The target is a UPF0033 domain-containing protein from Gammaproteobacteria, and the sequence shown may be just one domain of it. Its site combines helical surface with neighbouring loops and the end of the chain.

Target sequence: MQELNFMGMKCPKPLYELQKFLKNNSQCSTFKVFCDDKNAIGDFKSFEDFGVIKINSTNKKDNVIIFEITRAQQNV

Starting design, an 88-residue minibinder: GISIDDLLKIAENSVKVKKYSVLKDRKMLIVEARIRGYSVLIFLSPKGARYFLMNENGEPPSEEEYKEAEKLVEELIKELLEEFKELQ

The two are predicted to dock like this:
């Protein structure tokens, strides 16, 4: 499972980087994201609300927030 | 219904749009724009719009910066939504 390290980034920068990753890596459907800004939870929730991603889990360990994410897919 | 080409026309015809992405299966336009130095990421769909701002330095905007940019971004969103609805 691919892992994205967004530690040290302040919102909304993790959202911008996630969007760039999704655009450039269409074959990667499930991945982990590491953040340390609590505001990323709300930003990624916005992506989920618009149907860009599904957040499978959010885990907090020390100061690290770990998201497991599946990009949204449908038949074409 | 709206096509991928129609969404691309909306993004291409805006002088304020720098980059865009289309999620065809969601009929959604993701717009990256610069407005007076602010970096804006906009999500557009038939159901509505949401946006996110970074200042000229690539950092979260201050409260004052956000209020300054908010009107400009909302104006762009209104223009894009109107074009988006006309294509439906």
């Amino acid at each position: 499972m691919q892992e994205l390290n967004f530690m040290g980034m302040k919102c909304p920068k993790p959202l911008y980087e996630l969007q760039k990753f999704l655009k450039n890596n269409s074959q990667c459907s499930t991945f982990k994201v590491f953040c340390d800004d609590k505001n990323a939870i709300g930003d990624f929730k916005s992506f989920e609300d618009f149907g860009v991603i599904k957040i499978n889990s959010t885990n907090k360990k020390d100061n690290v927030i770990i998201f497991e994410i599946t990009r949204a897919q449908q038949n074409v | 219904g709206i096509s991928i080409d129609d969404l691309l026309k909306i993004a291409e015809n805006s002088v304020k749009v720098k980059k865009y992405s289309v999620l065809k299966d969601r009929k959604m336009l993701i717009v990256e724009a610069r407005i007076r130095g602010y970096s804006v990421l906009i999500f557009l769909s038939p159901k509505g719009a949401r946006y996110f701002l970074m200042n000229e330095n690539g950092e979260p905007p201050s409260e004052e910066e956000y209020k300054e940019a908010e009107k400009l971004v909302e104006e762009l969103i209104k223009e894009l939504l109107e074009e988006f609805k006309e294509l439906q």

All structures and binding outcomes here come from computation, not measurement. Each round makes one substitution in the binder and compares the result with the running best. At first this is the starting design, which the modelling cannot place reliably on the target.

Round 1. What happens when Phe52, in the binder's fourth strand, changes to Thr?

Prediction: Binding is weaker. A large aromatic side chain gives way to a small polar one, but neither design docks convincingly, so contacts cannot explain the difference. Phe52 stays.

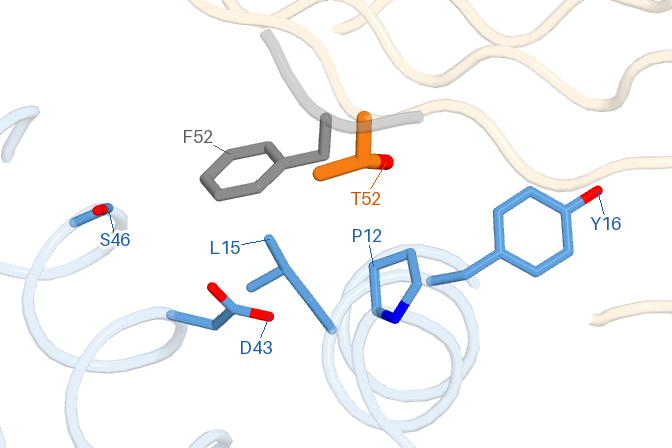
Phe52 to Thr, with the old side chain gray, the new one orange, and target Pro12, Leu15, Tyr16, Asp43 and Ser46 blue. Each close-up shows one of several predicted models, with close polar atoms joined by dashes; some don't hold up in repeat predictions, and the text doesn't count them.

Round 2. How does the design respond to Phe43 to Trp, in the third strand?

Prediction: Predicted binding weakens, and the substitution is dropped. The larger ring may be harder to accommodate, though with no dependable pose before or after, that is only a guess.

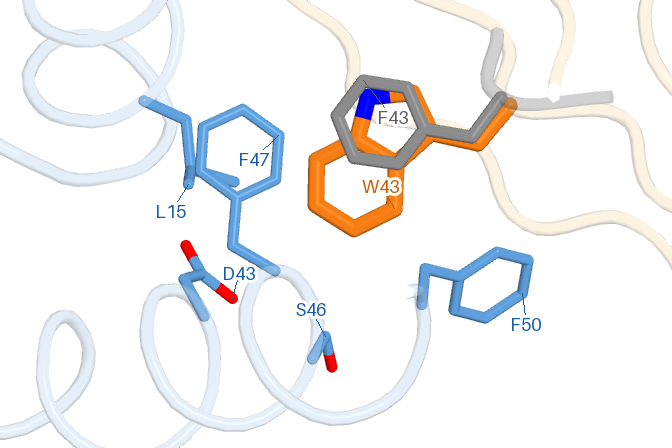
Phe43 to Trp, shown with target Leu15, Asp43, Ser46, Phe47 and Phe50.

Round 3. What does Phe52 to Pro do in the fourth strand?

Prediction: The variant is expected to bind more weakly, and its placement remains uncertain. Proline lacks a backbone NH and generally suits strands poorly. Since Thr also loses here, removal of the aromatic ring may be the shared cause.

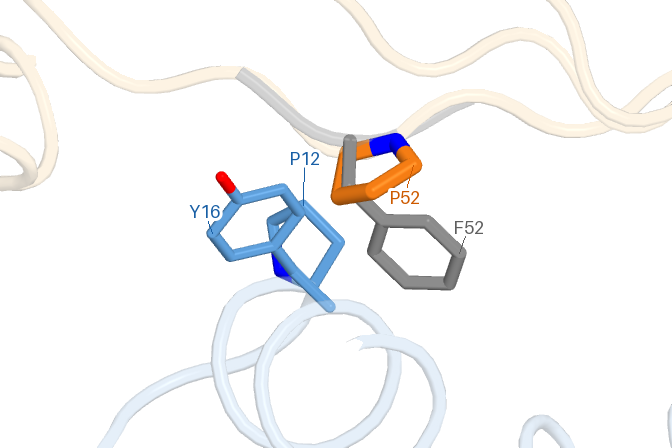
Phe52 to Pro near target Pro12 and Tyr16, with the earlier binder overlaid on the variant's pose.

Round 4. Back in the third strand, what follows from Phe43 to Val?

Prediction: Predicted binding is stronger. A credible pose emerges, with Val43 resting against the target's Phe50. A compact hydrophobic side chain plausibly lets the strand approach where Phe and Trp are too bulky. This design becomes the running best.

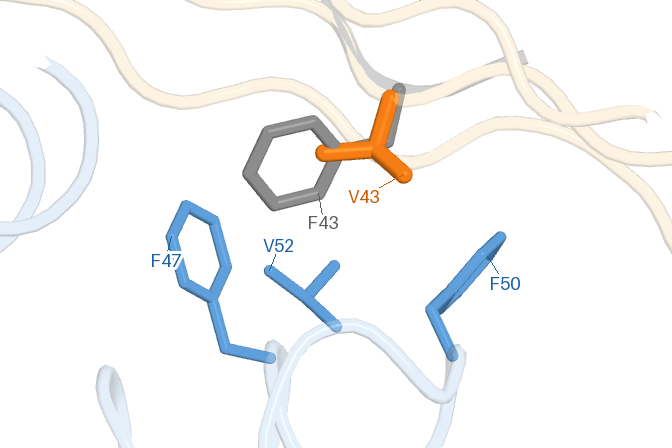
Phe43 to Val, shown with target Phe47, Phe50 and Val52.

Round 5. How does Val22 to Leu, in the first strand, affect binding?

Prediction: It weakens predicted binding. Val22 makes a backbone-to-backbone hydrogen bond with the target's Val76, whereas the Leu variant has no reliable pose. Valine, branched at its beta carbon, favors strand geometry and may hold that backbone in place better. Val22 is retained.

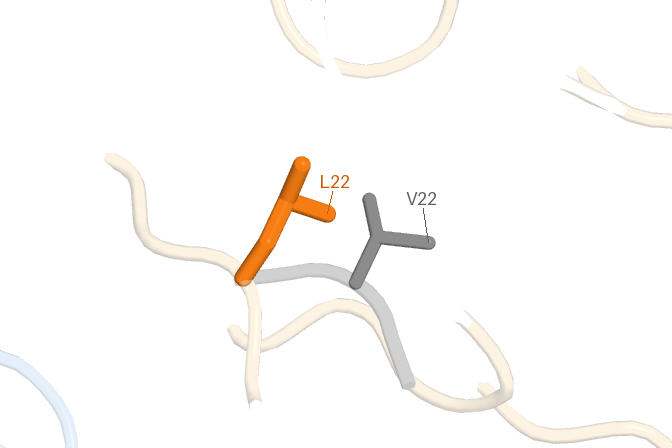
Val22 to Leu, with no target residue near enough to be drawn.

Round 6. What is the effect of Gly48 to Arg, in the fourth strand?

Prediction: Predicted binding is much stronger. Gly48 only grazes the target's Phe50, while Arg48 lies against it and hydrogen bonds to the backbone of target Asp49. Arginine's long stem and polar tip seem to suit an aromatic ring beside an available backbone group.

Elsewhere, binder Leu41 gains packing on target Gln19, while binder Glu32 and Val40 lose contacts with target Tyr16, and binder Phe52 with target Ser46. Arg48 joins the running best.

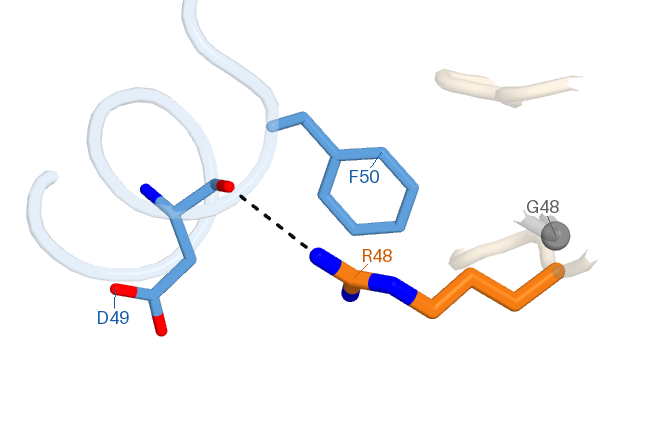
Gly48 to Arg, shown with target Asp49 and Phe50.

Round 7. What happens with Val43 to Thr, in the third strand?

Prediction: Binding is predicted to be far weaker. Val43 sits against the target's Phe47 and Phe50, but with Thr the pose is no longer trustworthy. The two side chains have similar shapes, so the likely problem is a hydroxyl facing nonpolar rings. With the Phe and Trp results, this suggests a position that needs to be both small and hydrophobic. Val43 stays.

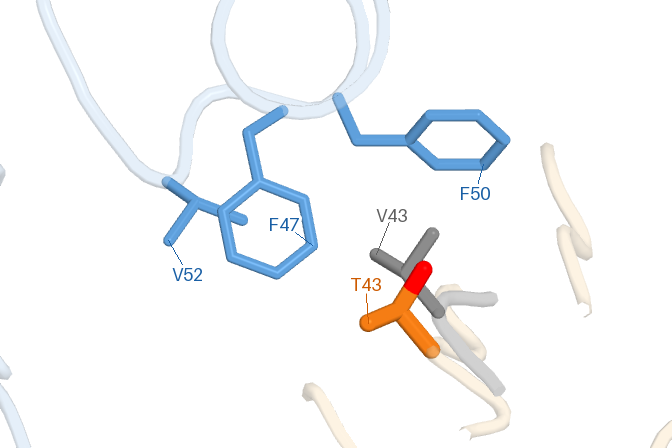
Val43 to Thr near target Phe47, Phe50 and Val52, with the variant overlaid on the earlier design's pose.

Round 8. How does Leu23 to Asn, in the first strand, fare?

Prediction: Modelled binding grows stronger. Leu23 leans on the target's Gln74, whereas Asn23 packs against target Phe50 and hydrogen bonds to its backbone, which a leucine side chain cannot do.

The pose shifts. Binder Lys19 and Arg26 gain hydrogen bonds to the backbones of target Val76 and Glu48 respectively, and binder Ser21 meets target Phe50. Binder Met28 and Ile30 leave target Val52, and Ile30 also leaves target Gln19. The benefit probably reflects this whole rearrangement. Asn23 is carried forward.

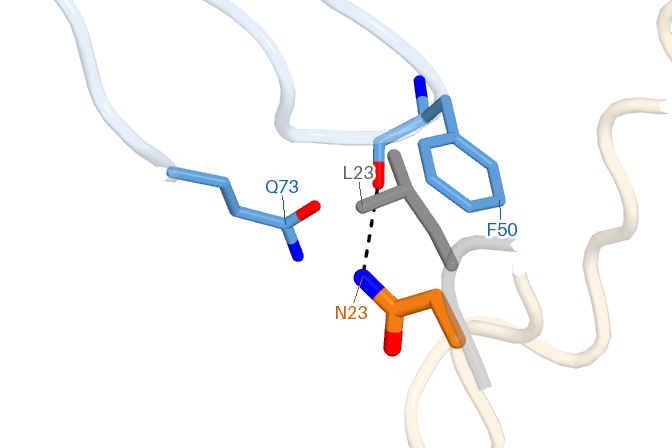
Leu23 to Asn near target Phe50 and Gln73, with the earlier binder overlaid on the variant's pose.

Round 9. What comes of Leu29 to Pro, in the second strand?

Prediction: The result is weaker predicted binding. Leu29 hardly reaches the target's Phe50, and Pro29 makes no consistent contact. Yet the binder moves, losing the contacts of its Lys19 with target Val76 and its Ser21 and Asn23 with target Phe50. Proline probably distorts the sheet that positions them. Leu29 remains.

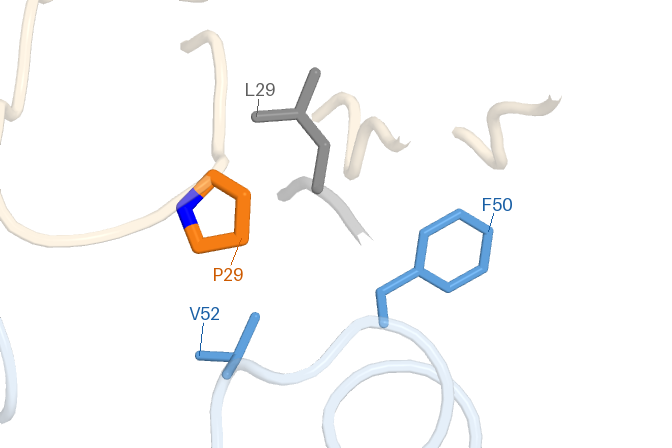
Leu29 to Pro near target Phe50 and Val52, with the earlier binder overlaid on the variant's pose.

Round 10. What does Ser21 to Thr do in the first strand?

Prediction: Predicted binding is essentially unchanged. Both side chains rest on the target's Phe50, and binder Leu41 picks up a contact with target Leu15. The extra methyl group appears to fit without adding much, so the running best keeps Ser21.

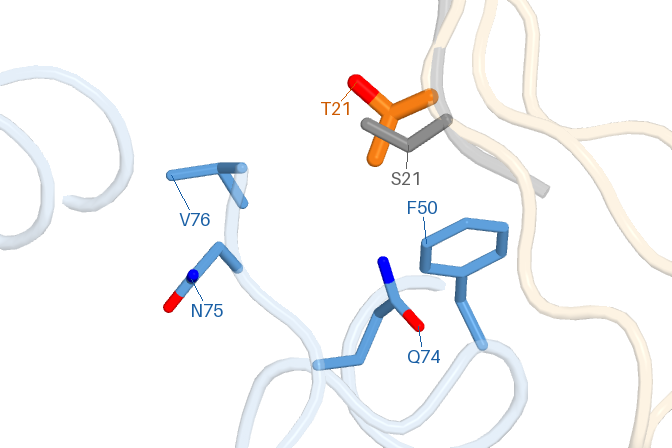
Ser21 to Thr, shown with target Phe50, Gln74, Asn75 and Val76.

Round 11. How does the design respond to Arg50 to Ala, in the fourth strand?

Prediction: Predicted binding becomes much weaker. Binder Arg50 forms a salt bridge with target Asp43 and a hydrogen bond to the backbone of target Gly42. Alanine can make neither and merely packs against target Phe50. The pose shifts, and binder Lys19, Ser21 and Asn23 lose their contacts with target Val76 and Phe50. Arg50 appears to anchor the binder on this helix, and it stays.

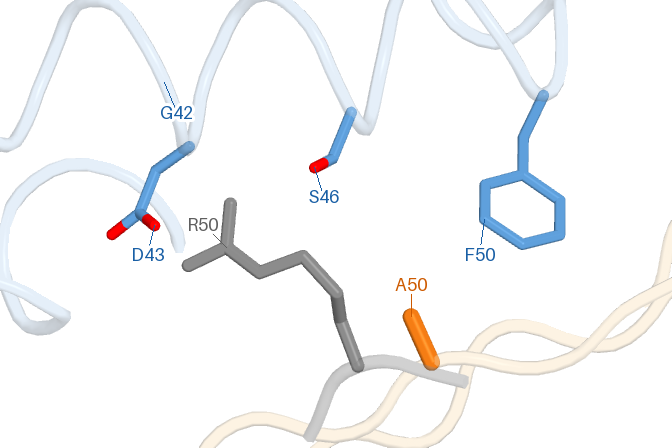
Arg50 to Ala, shown with target Gly42, Asp43, Ser46 and Phe50.

Round 12. What follows from Ser39 to Ile, in the third strand?

Prediction: Weaker binding is expected. Ser39 nestles against the target's Tyr16 and hydrogen bonds to it through the binder backbone. Ile39 keeps no lasting target contact, although binder Leu41 gains one with target Leu15. The bulkier side chain may prevent a close approach to the tyrosine. Ser39 is kept.

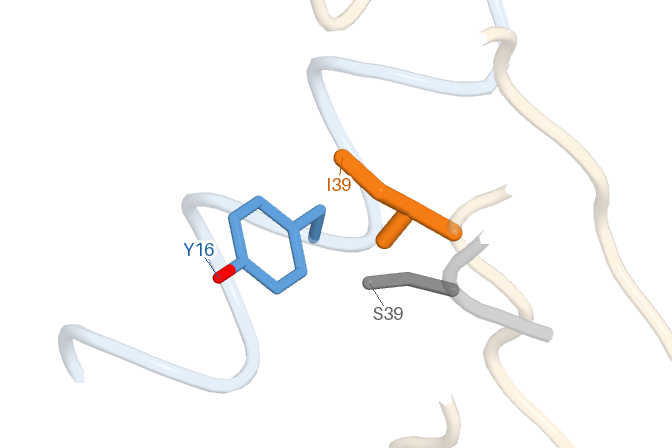
Ser39 to Ile, shown with target Tyr16.

Round 13. What is the effect of Arg26 to Tyr, in the loop between the first and second strands?

Prediction: Binding weakens sharply in the model. Arg26 hydrogen bonds to the backbones of target Glu48 and Asp49, while Tyr26 lies against target Gly51 instead. The binder shifts, and its Lys19, Ser21 and Asn23 contacts are again lost. Arginine can donate hydrogen bonds to neighbouring carbonyls at the end of a helix, a role tyrosine seems unable to fill. Arg26 stays.

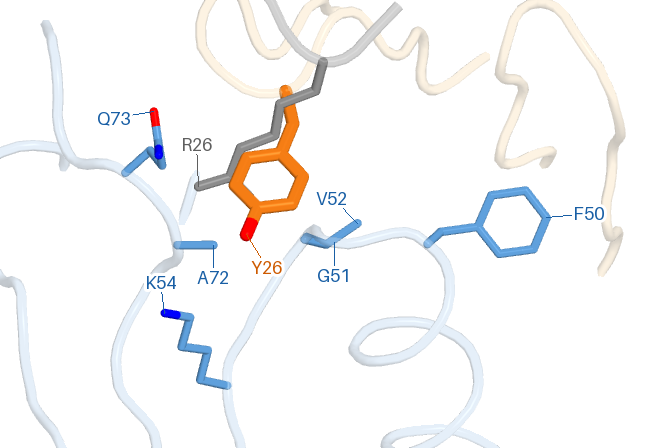
Arg26 to Tyr near target Phe50, Gly51, Val52, Lys54, Ala72 and Gln73, with the earlier binder overlaid on the variant's pose.

Round 14. How does Met28 to Ile, in the second strand, affect binding?

Prediction: Predicted binding is weaker. Met28 lies across the target's Asp49 and Phe50, whereas Ile28 meets target Gly51 and Val52 in a shifted pose that gives up the same first-strand contacts. Both residues are hydrophobic, so methionine's reach and flexibility probably make the difference. The substitution is discarded.

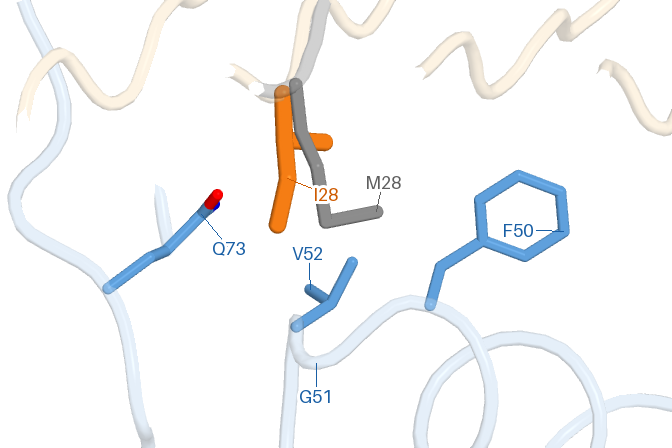
Met28 to Ile near target Phe50, Gly51, Val52 and Gln73, with the earlier binder overlaid on the variant's pose.

Round 15. What happens when Glu32, in the second strand, changes to Phe?

Prediction: This variant has weaker predicted binding. Glu32 hydrogen bonds to the target's Gln19 and forms a salt bridge with its Lys23. Phe32 replaces these with packing on target Gln19 and Val76. New hydrogen bonds from binder Ser21 to the backbone of target Asn75, and from the backbone of binder Val22 to target Gln74, apparently do not compensate. Glu32 remains.

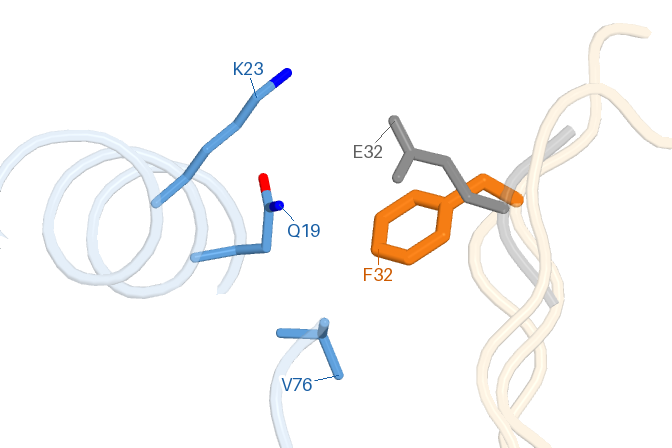
Glu32 to Phe, shown with target Gln19, Lys23 and Val76.

Round 16. What does Ile30 to Val do in the second strand?

Prediction: It strengthens predicted binding. Ile30 touches the target's Phe47 and Phe50, while Val30 keeps Phe50 and exchanges Phe47 for target Val76. The backbone of binder Val22 also gains a hydrogen bond to target Gln74. The slightly smaller side chain may let the target's tail settle against the sheet. Val30 enters the running best.

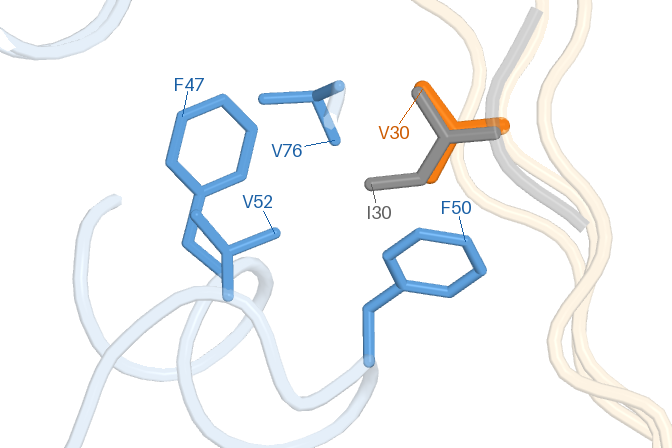
Ile30 to Val, shown with target Phe47, Phe50, Val52 and Val76.

Round 17. How does Met28 to Val, in the same strand, fare?

Prediction: Far weaker binding is predicted. In place of methionine's packing on target Asp49 and Phe50, Val28 just brushes target Phe50 and Val52. The pose moves, and binder Lys19, Ser21 and Val22 lose their contacts with target Val76, Phe50 and Gln74 respectively. As with Ile, a shorter, beta-branched side chain seems unable to span this surface. Met28 stays.

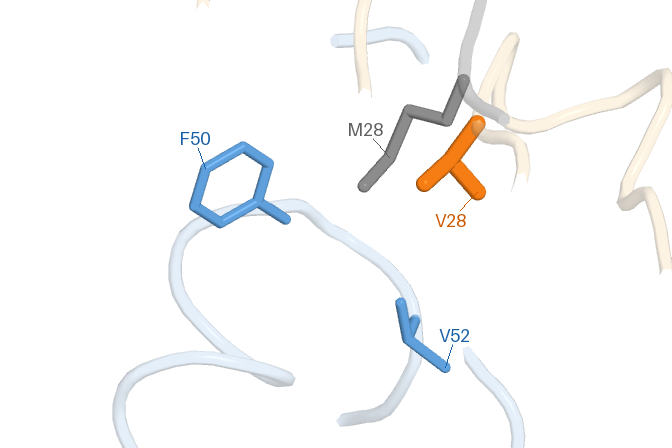
Met28 to Val near target Phe50 and Val52, with the earlier binder overlaid on the variant's pose.

Round 18. What comes of Lys19 to Gly, in the first strand?

Prediction: Computed binding is weaker. Lys19 sits near the target's like-charged Lys23 but also hydrogen bonds to the backbone of target Val76. Gly19 removes both the charge and the bond, making only glancing contact with target Lys23.

Binder Leu41 gains packing on target Leu15 and Phe47, but binder Val30, Val43 and Pro60 lose contact with target Val76, Ser46 and Lys13 respectively. The lost hydrogen bond, perhaps with added backbone flexibility, seems to outweigh any relief of repulsion. Lys19 is retained.

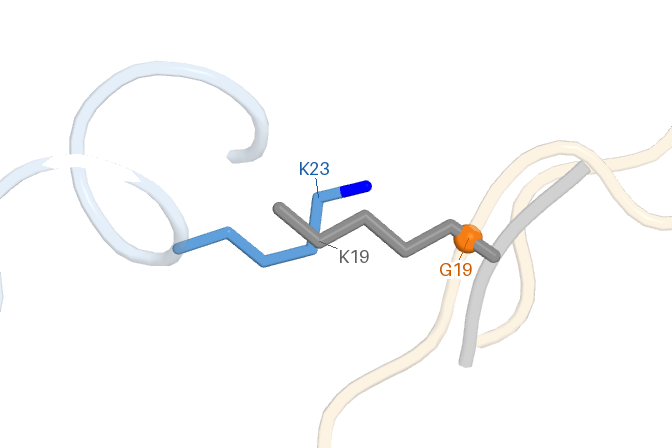
Lys19 to Gly near target Lys23, with the earlier binder overlaid on the variant's pose.

The best design overall comes from round 16 and carries Phe43 to Val, Gly48 to Arg, Leu23 to Asn and Ile30 to Val. Its predicted binding is much stronger than that of the start, and its interface is modelled with confidence.

Final design: GISIDDLLKIAENSVKVKKYSVNKDRKMLVVEARIRGYSVLIVLSPKRARYFLMNENGEPPSEEEYKEAEKLVEELIKELLEEFKELQ

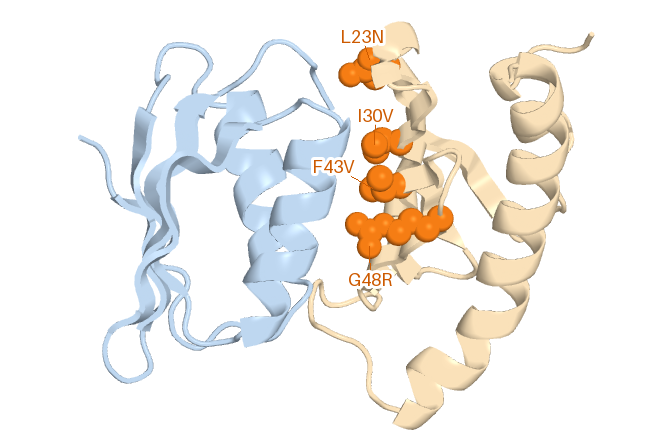
The whole final complex, with the target pale blue, the binder pale orange and the side chains that differ from the start as orange spheres.

For this target, the predictions favor a binder sheet that surrounds the target's Phe50 with closely fitted side chains. That means a small residue at binder position 21, a long, flexible Met at 28 and a compact Val at 30. Nearby position 43 also favors small, hydrophobic Val, which ends up against target Ser46.

Around this patch, the predictions favor polar anchors. Binder Asn23 and Arg26 bond to the target backbone from Glu48 to Phe50, binder Arg50 pairs with target Asp43, and binder Glu32 engages target Gln19 and Lys23. Binder Lys19 and Val22 hold the target's tail. Arg48 brings a large predicted gain when introduced, but it is not among the final contacts, so its lasting role is uncertain.

On the other side, the target's Tyr16 is met by a small Ser39 and by hydrophobic Leu41, Phe52 and Met54 from the binder. Binder Pro60 covers target Lys10 to Lys13, and binder Glu59 pairs with that Lys13. Positions 41, 54, 59 and 60 are never varied, so their preferences are untested.

The predictions disfavor proline in the strands, aromatic bulk or a hydroxyl at binder position 43, beta-branched residues at 28, Leu at 22, Ile at 39 and Thr at 52. They also disfavor trading the charged side chains at 19, 26, 32 and 50 for uncharged ones, even when the replacement finds new packing.